# Designing a minibinder for a Ferroplasma ribosomal biogenesis protein

The target is a ribosomal biogenesis protein from Ferroplasma sp.

Target sequence: MYSVRKEIDSIINIYLEKLVSIYTLLDIKYSNDPCLYFSRLKNAGLNEVDGRAAEMGSSLCAFRAYLDTYLRNEIEDYMPSTVHLIGPGLSLDFLLKAGSLKNLVKYPSGTLQILGAEKAFFNHMRKGTPPPKHGIIFNYPGLSALPPNKRGKVARTIANKMAITLKMDYFKTGGNIDSMISEIKNRMSDQV

Starting binder sequence: EELFSDEEVEELYEYYGGKEEFLEFAELMLEGLDILGSKDYEMKRRLRILIEKVKEKMAEDEQ

Co-folded model of the target and the binder:
């Protein structure tokens, strides 16, 4: 089900874009929220095909919400050491990006450090858009508050500890995660 | 062929906190693209050129 969750946002957005194009004259306001759009399209008093199209969109949204809850509850059992180190949300993001724990555990710490930055960096190189921050690892609490010249060093520390906790989770060995957290916090403070 | 102006290069490495921080990020990106199986060879080429430009500026600053 992790792979399904990985794709469902794109599926919803593609479907939304098609329906918005078809129903332009209804001028449905949705605040950039696909699920609000589907609800309002259903209520617009249209024919049966339009109602069924809106219900399909709403069903995709409901399943995504169910998967978010289900997968966040499951990931602590699946990756307990990594969830302890970086939290359930960031752990899920890494897992979805890699596709499986088997893939994720094979990545060197340097790859974990930049994972998720590759597309934004290429867009910067081609289009002059803003360059990426240090990948999805940048969402670790407190990292964005550091000066730019210190973020890379702290991100490397987190990635090195993550490479260890991923092996603990894959091989089910466990270990002292609190000492790793203390080391990350010390490096955040010492480099200020 | 001149892919990057000196001004563009300076703005980029200052965004990362200096030449050393940028080189660390850029070299990790280049290695990670290989591990992740990227086939965007033109982007890898551009990244190598950018890395070499920043290394040249570091050598000049140390003289």
């Amino acid at each position: 089900m992790y792979s399904v969750r990985k794709e469902i946002d794109s599926i919803i957005n593609i479907y939304l874009e098609k329906l918005v194009s078809i129903y332009t004259l209804l001028d449905i306001k949705y605040s950039n929220d696909p699920c609000l759009y589907f609800s309002r399209l259903k209520n617009a008093g249209l024919n049966e095909v339009d109602g069924r199209a809106a219900e399909m969109g709403s069903s995709l949204c409901a399943f995504r919400a169910y998967l978010d809850t289900y997968l966040r509850n499951e990931i602590e059992d699946y990756m307990p050491s990594t969830v302890h180190l970086i939290g359930p949300g960031l752990s899920l993001d890494f897992l979805l990006k890699a596709g499986s724990l088997k893939n994720l555990v094979k990545y060197p710490s340097g790859t974990l450090q930049i994972l998720g930055a590759e597309k934004a960096f290429f867009n910067h190189m081609r289009k002059g858009t803003p360059p990426p921050k240090h990948g999805i690892i940048f969402n670790y609490p407190g990292l964005s508050a550091l000066p730019p010249n210190k973020r890379g060093k702290v991100a490397r520390t987190i990635a090195n500890k993550m490479a260890i906790t991923l092996k603990m989770d894959y091989f089910k060995t466990g270990g002292n995660i609190d000492s790793m957290i203390s080391e990350i916090k010390n490096r955040m403070s010492d480099q200020v | 062929e001149e892919l990057f102006s000196d001004e563009e290069v300076e703005e980029l490495y200052e965004y990362y906190g200096g030449k050393e921080e940028f080189l660390e990020f850029a070299e990790l990106m280049l290695e990670g693209l290989d591990i992740l199986g990227s086939k965007d060879y033109e982007m890898k080429r551009r990244l190598r050129i950018l890395i070499e430009k920043v290394k040249e500026k570091m050598a000049e600053d140390e003289q």

All structures and effects on binding described here are computational predictions, untested by experiment.

## Around the target's Phe121 and Met125

What happens when the binder takes Phe4Val and Met29Tyr? The design scores below the starting sequence, which stays the parent, meaning the best design so far. Originally, Phe4 rests on the target's Met125, while Met29 in helix 2 lies among the target's Ile114, Ala117, Glu118 and Phe121. The variant cannot be placed reliably. A rigid tyrosine may fit poorly where flexible methionine sits, though shrinking Phe4 could also matter.

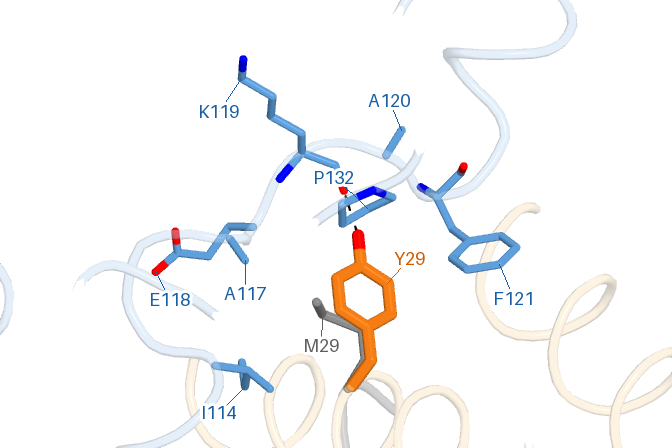
Met29Tyr near the target's Ile114, Ala117, Glu118 and Phe121, with the old side chain gray, the new one orange and target residues blue. Each close-up shows one of several predicted models, with close polar atoms joined by dashes; the text follows the consensus of the predictions, so the two can differ.

How do Tyr16Glu, Glu21Val and Ser38Asp fare together? They score far below the parent, with no dependable binding mode. Tyr16, on helix 1, normally lies against the target's Pro131 and His134 and hydrogen-bonds to the backbone of its Pro132. Glu21 and Ser38 only graze the target, so trading that ring for a charge is the likeliest cause.

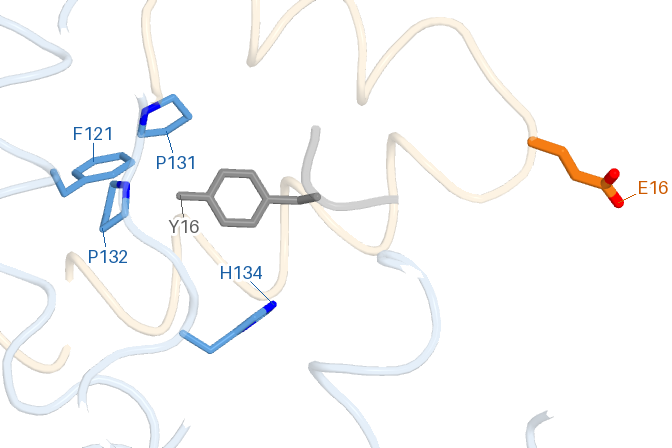
Tyr16Glu overlaid on the parent's pose, beside the target's Pro131, Pro132 and His134.

What about Leu12Met with Glu52Ala? This design scores about level with the parent and is not kept. Leu12 contacts the target's His124 and Pro131, whereas methionine contacts His124 and Phe121. Position 52 has no lasting contact either way. The binder's Phe22 also reaches the target's Phe121, while its Arg46 loses a hydrogen bond to the target's Met125 backbone, so gains and losses may cancel.

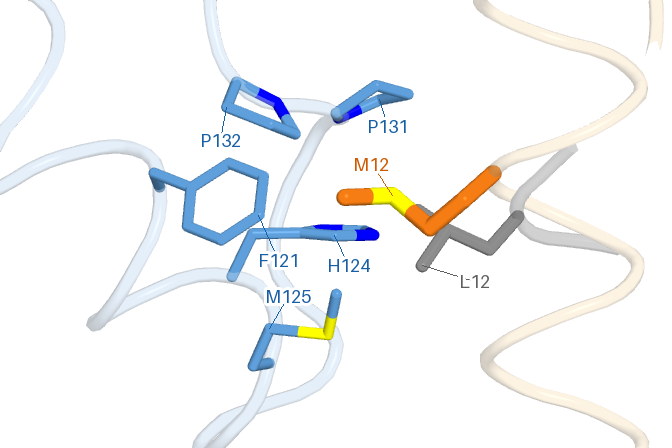
Leu12Met among the target's Phe121, His124 and Pro131.

Where do Tyr15Met, Gly17Glu and Phe25Ala leave the binder? They put it far below the parent, and its position becomes uncertain. In the parent, Tyr15 leans on the target's Pro131 and hydrogen-bonds to its backbone, Gly17 skirts the target's Pro148 and Asn149, and Phe25 meets its Ile114, Phe121 and His134. Alanine probably leaves a hollow at position 25, but losing a flexible loop glycine may contribute too.

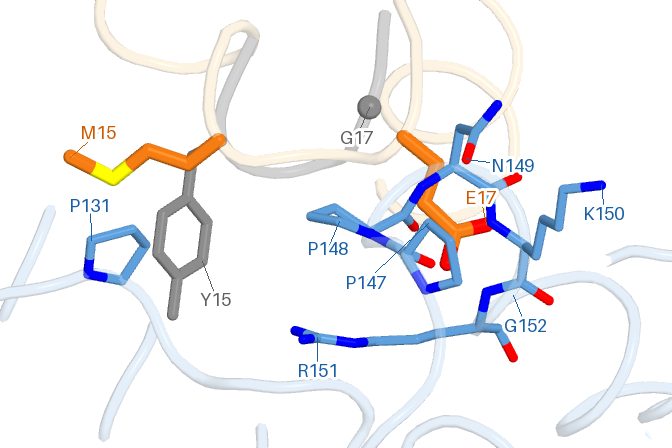
Tyr15Met and Gly17Glu overlaid on the parent's pose, near the target's Pro131, Pro148 and Asn149.

## Between the target's Tyr107 and Arg126

What do Phe4Arg, Glu24Met and Ile35Lys do? The design scores below the parent and lacks a trustworthy pose. Positive charges replace Phe4, beside the target's Met125, and Ile35, beside its Tyr107 and Pro108. These largely nonpolar surfaces probably offer little compensation for stripping water from a charge. Methionine also cannot keep Glu24's salt bridge to the target's Arg156.

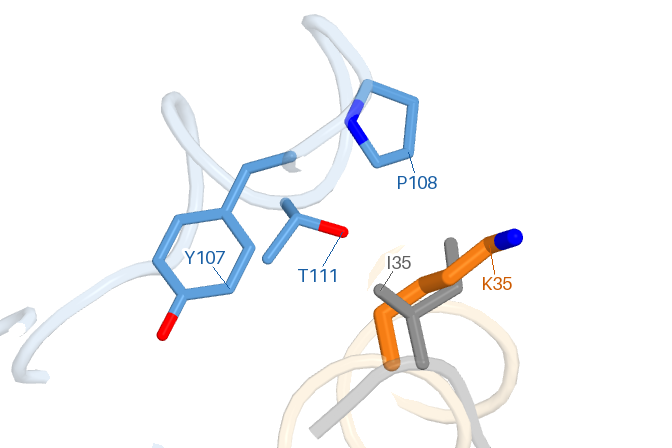
Ile35Lys beside the target's Tyr107, Pro108 and Thr111.

And Glu21Leu, Met43Ile and Leu50Ile? This combination falls below the parent, again without a clear placement. On the parent's helix 3, Met43 contacts the target's Phe122, Met125 and Arg126, and Leu50 contacts its Met125. Glu21 is peripheral. Isoleucine branches close to the backbone and could fit differently, but the contacts do not identify a cause.

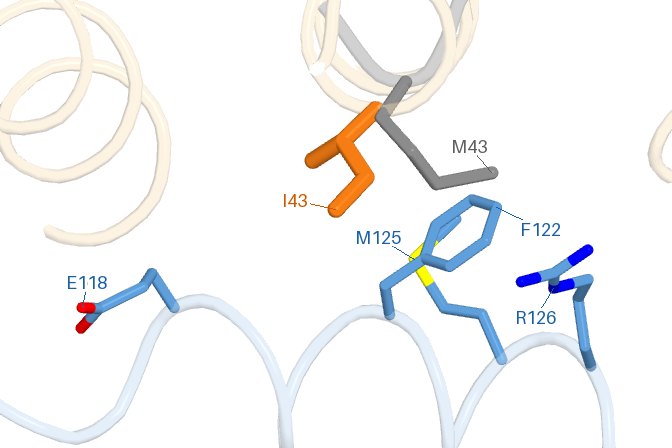
Met43Ile near the target's Phe122, Met125 and Arg126.

What comes of Glu8Phe and Ile35Val? The pair scores above the parent and is carried forward. Glu8 on helix 1 has no steady partner, but phenylalanine settles against the target's His124 and Met125. Val35 retains the target's Tyr107 and Pro108 and adds Thr111. Elsewhere, the binder's Phe22 gains the target's Phe121, while Leu12 eases away from the target's His124. The added nonpolar contact plausibly helps, though neither substitution is tested alone.

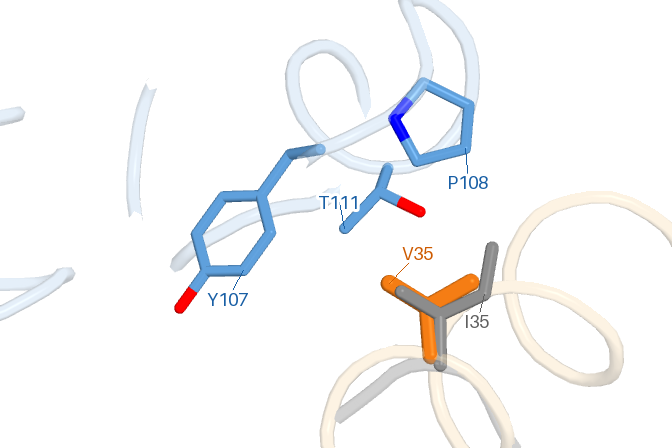
Ile35Val beside the target's Tyr107, Pro108 and Thr111.

How does the binder respond to Leu12Met, Tyr15Glu and Met43Lys? It scores above the parent, and all three substitutions stay. Met12 engages the target's Phe121 and His124, where leucine only brushes His124. Glu15 keeps contact with the target's Pro132 but gives up tyrosine's hydrogen bond. Lys43 holds the target's Phe122 and releases Arg126, which also loses its salt bridge to the binder's Asp40. These contacts do not readily explain the gain, especially since Leu12Met brought none in its earlier pairing.

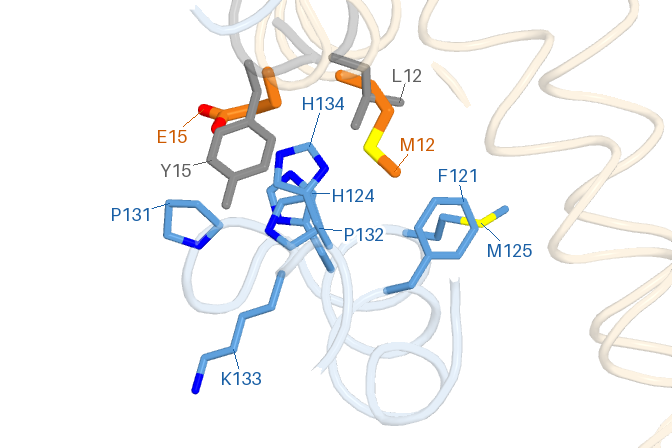
Tyr15Glu and Leu12Met near the target's Phe121, His124, Pro131 and Pro132.

What follows from Glu21Met, Leu47Glu and Leu50Glu? The design lands far below the parent, with no credible pose. Beforehand, Glu21 touches the target's Asn149, Leu47 covers its Phe121, Phe122 and Met125, and Leu50 also meets Met125. Putting negative charges against this greasy patch is probably the main cost.

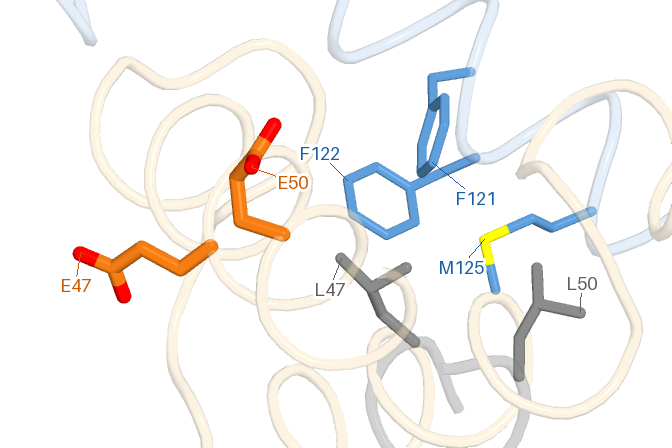
Leu47Glu and Leu50Glu overlaid on the parent's pose, facing the target's Phe121, Phe122 and Met125.

## Helix 2 and its neighbors

How do Gly17Met and Phe25Glu compare? They score far below the parent, and the model cannot settle on a placement. Glutamate replaces the ring that lies against the target's Ile114, Phe121 and His134, a likely mismatch. Yet both designs that remove this ring also replace Gly17, near the target's Pro148 and Asn149, so the effects cannot be separated.

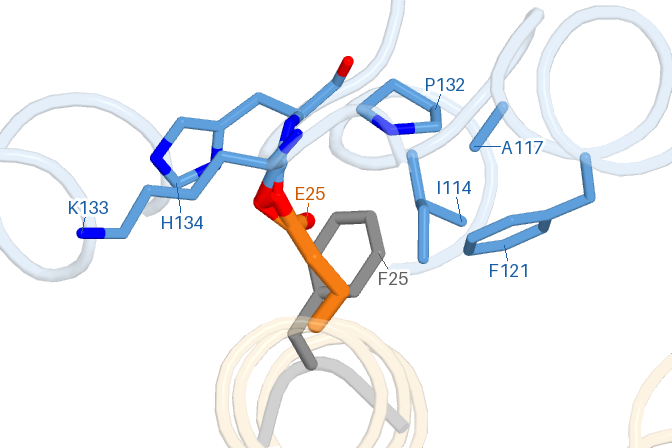
Phe25Glu among the target's Ile114, Phe121 and His134.

What is the effect of Tyr13Phe, Glu24Tyr and Leu28Ile? The design scores above the parent and replaces it. Tyr24 lies against the target's Arg156 in place of a salt bridge, and aromatic rings often pair well with arginine. Ile28 keeps the target's Gly110 and Gln113 and adds Ile114, while position 13 stays off the interface. The binder's Glu21 moves from the target's Asn149 to Lys153, and Phe25 loses the target's His134. Closer packing along helix 2 may account for the gain.

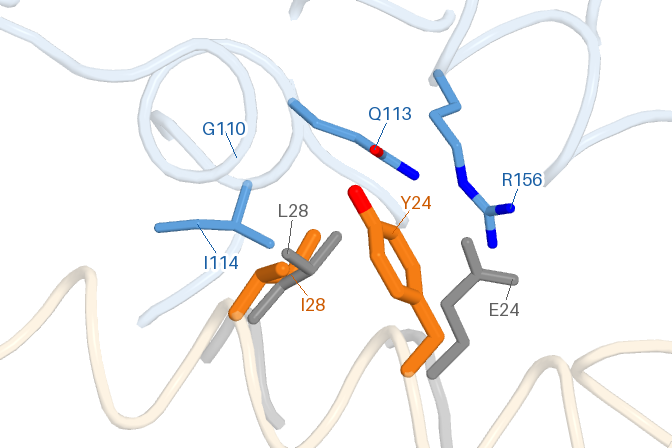
Leu28Ile and Glu24Tyr beside the target's Gly110, Gln113, Ile114 and Arg156.

What happens with Phe8Leu, Tyr16Met and Met29Ala? The result scores far below the parent and has no reliable pose. Each side chain shrinks at a contact: Phe8 at the target's His124 and Met125, Tyr16 at its Phe121, Pro132 and His134, and Met29 at the patch from Ile114 to Phe122. The combined loss of nonpolar surface is a likely explanation.

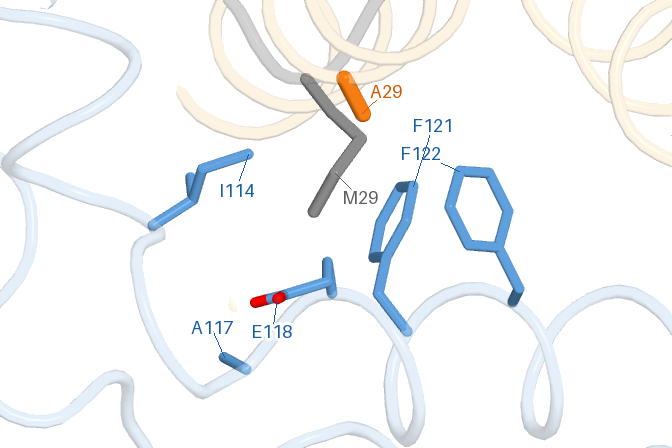
Met29Ala facing the target's Ile114, Ala117, Glu118, Phe121 and Phe122.

How about Phe4Asp, Glu11Asp, Met29Arg and Arg46Lys? Together they score far below the parent, leaving the binding mode unresolved. Glu11 only skims the target's His124, and Arg46 hydrogen-bonds to its Met125 backbone, so their conservative replacements look less disruptive. More suspect are the charges replacing Phe4, against the target's Met125, and Met29, in the mostly hydrophobic patch around its Phe121.

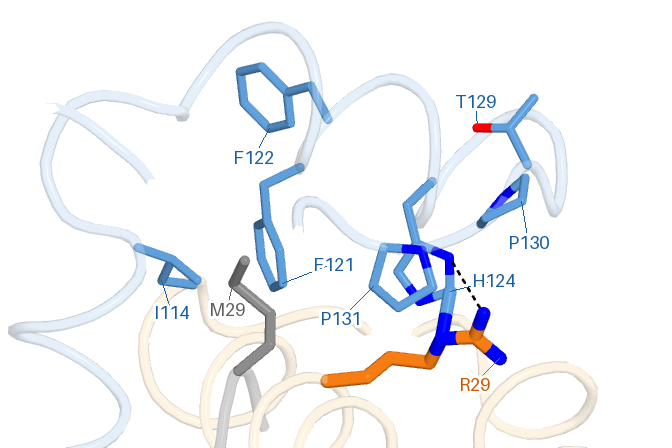
Met29Arg with the target's Ile114, Phe121, Phe122 and Pro131.

What do Phe22Val and Tyr24Glu bring? This design drops far below the parent. Glu24 restores the salt bridge to the target's Arg156, but Val22 loses phenylalanine's contact with the target's Phe121. The binder's Glu21 and Ile28 also let go of the target's Lys153 and Gln113, respectively. The salt bridge apparently cannot make up for the lost packing.

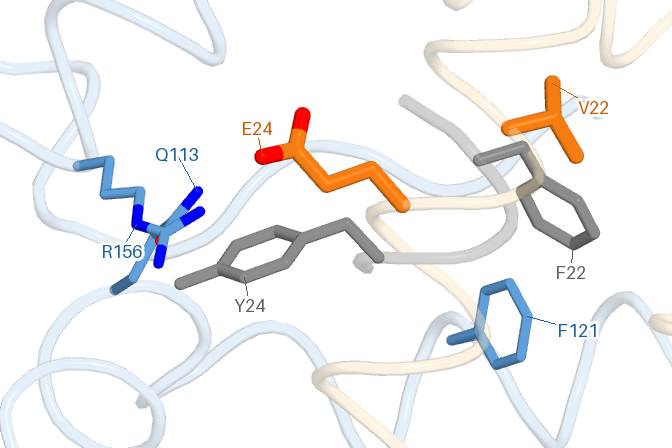
Tyr24Glu and Phe22Val with the target's Gln113, Phe121 and Arg156.

## Along the target's Phe121 to His134 stretch

Where does a design with Phe22Trp, Tyr24Gln, Lys43Ile and Arg46Tyr land? It scores far below the parent. Gln24 hydrogen-bonds to the target's Arg156 and Ile43 adds Arg126 to its Phe122 contact. However, Trp22 loses the target's Phe121, and Tyr46 merely grazes Met125, without arginine's hydrogen bond. The binder's Phe8, Glu21 and Ile28 shed contacts too, although Tyr16 gains a hydrogen bond. As in the preceding design, changing positions 22 and 24 together may loosen the fit.

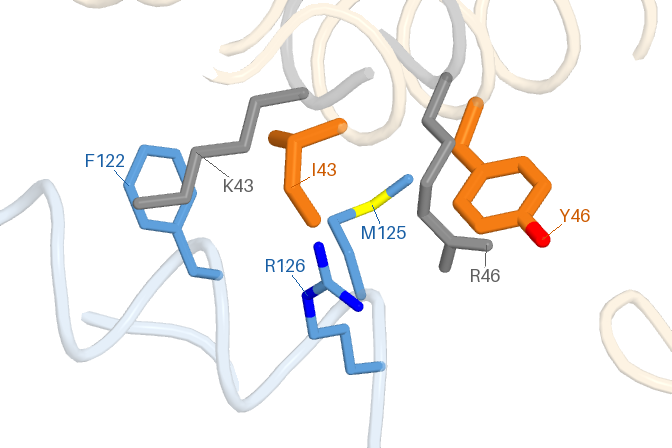
Lys43Ile and Arg46Tyr near the target's Phe122, Met125 and Arg126.

What becomes of the design with Met12Ser and Met29Asn? It scores far below the parent. Ser12 gives up the target's Phe121 and His124 and only brushes Pro130. Asn29 keeps Phe121 but leaves the rest of methionine's patch for the target's Pro131 and Pro132, hydrogen-bonding to the latter's backbone. The whole binder shifts, suggesting that these short polar side chains cannot hold the original arrangement.

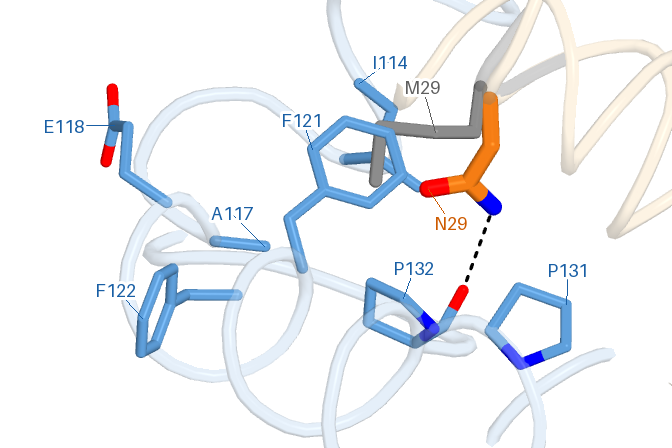
Met29Asn with the target's Ile114, Phe121, Pro131 and Pro132.

How do Phe4Leu, Met12Asn and Tyr24Met turn out? They score below the parent. Leu4 has only a faint contact with the target's Met125. Asn12 hydrogen-bonds to the target's His124 but loses Phe121, and Met24 still lies against the target's Arg156. The binder's Leu3 and Tyr16 gain contacts, while Glu21 loses the target's Lys153. Reduced nonpolar coverage probably outweighs the additions.

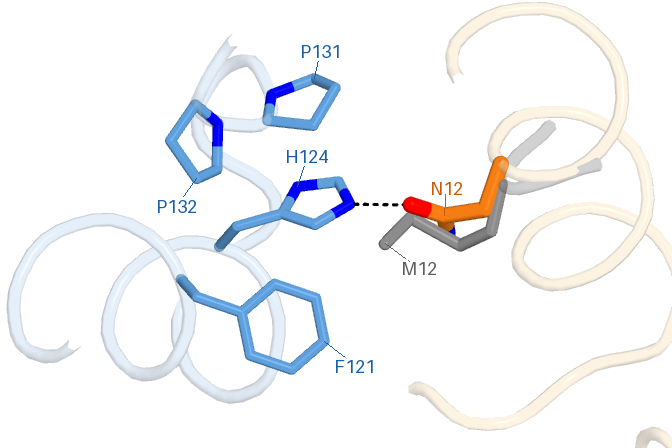
Met12Asn near the target's Phe121 and His124.

What happens with Glu1Ser, Phe25Tyr, Ala26Val and Arg46Met? The design scores above the parent, and the substitutions are kept. Tyr25 preserves the ring's contacts with the target's Ile114 and Phe121 and adds a hydrogen bond to its Lys133 backbone. Met46 trades arginine's hydrogen bond for packing against the target's Phe122, Val26 grazes Phe121, and Ser1 stays free. The binder's Glu15 gains hydrogen bonds to the target's His124 and Asn149, while Glu15, Phe22 and Met29 each lose some packing. Adding polar bonds around a retained ring may help, but no substitution is isolated.

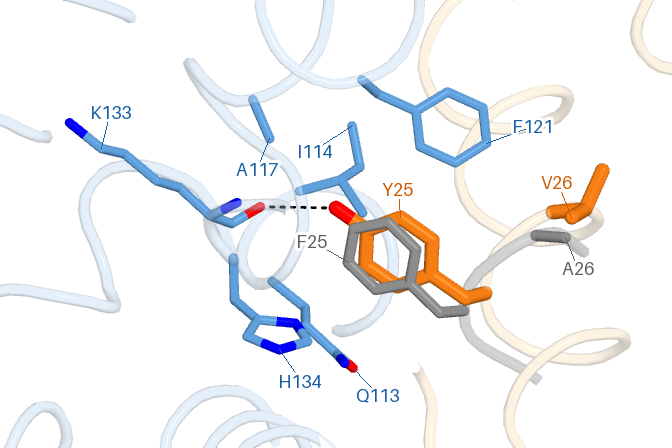
Phe25Tyr and Ala26Val near the target's Ile114, Phe121 and Lys133.

## What this target wants from a binder

That design is the best overall, scoring far above the start with a confidently predicted interface.

Final binder sequence: SELFSDEFVEEMFEEYGGKEEFLYYVEIMLEGLDVLGSKDYEKKRMLRILIEKVKEKMAEDEQ

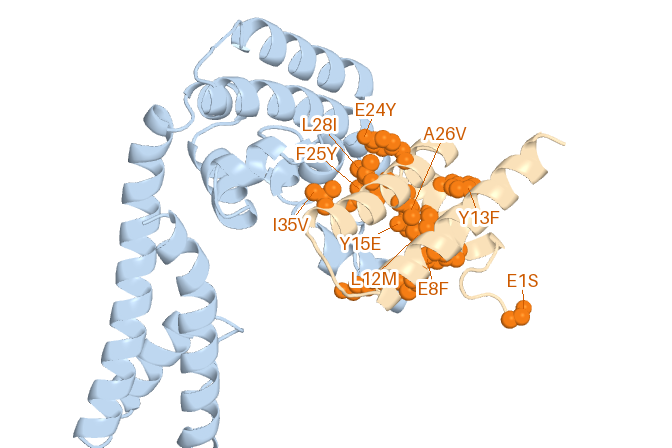
The final complex, with the target pale blue, the binder pale orange and side chains that differ from the start as orange spheres.

The predictions favor broad nonpolar coverage of the target's Ile114, Phe121, Phe122 and Met125, though most evidence comes from combined substitutions. At the center, the binder does best with an aromatic ring at 25 and methionine at 29, where every replacement accompanies a lower score. Ile28, Val35 and Leu36 extend this surface toward the target's Gly110 and Tyr107, while Leu33, Lys43, Met46 and Leu47 cover its Phe122.

Around that center, the models favor phenylalanines at binder positions 4 and 8 against the target's Met125, methionine at 12 against its His124, and tyrosine at 24 against its Arg156. Hydrogen bonds from the binder's Glu15 and Tyr25 supplement the packing.

The predictions argue against charges at binder positions 4, 25, 29, 35, 47 and 50, short polar residues at 12, and trading packing for an isolated polar bond. Tyr16, Gly17 and Phe22 are also safest left alone: designs replacing them score far lower, even though they make no steady target contact in the final model.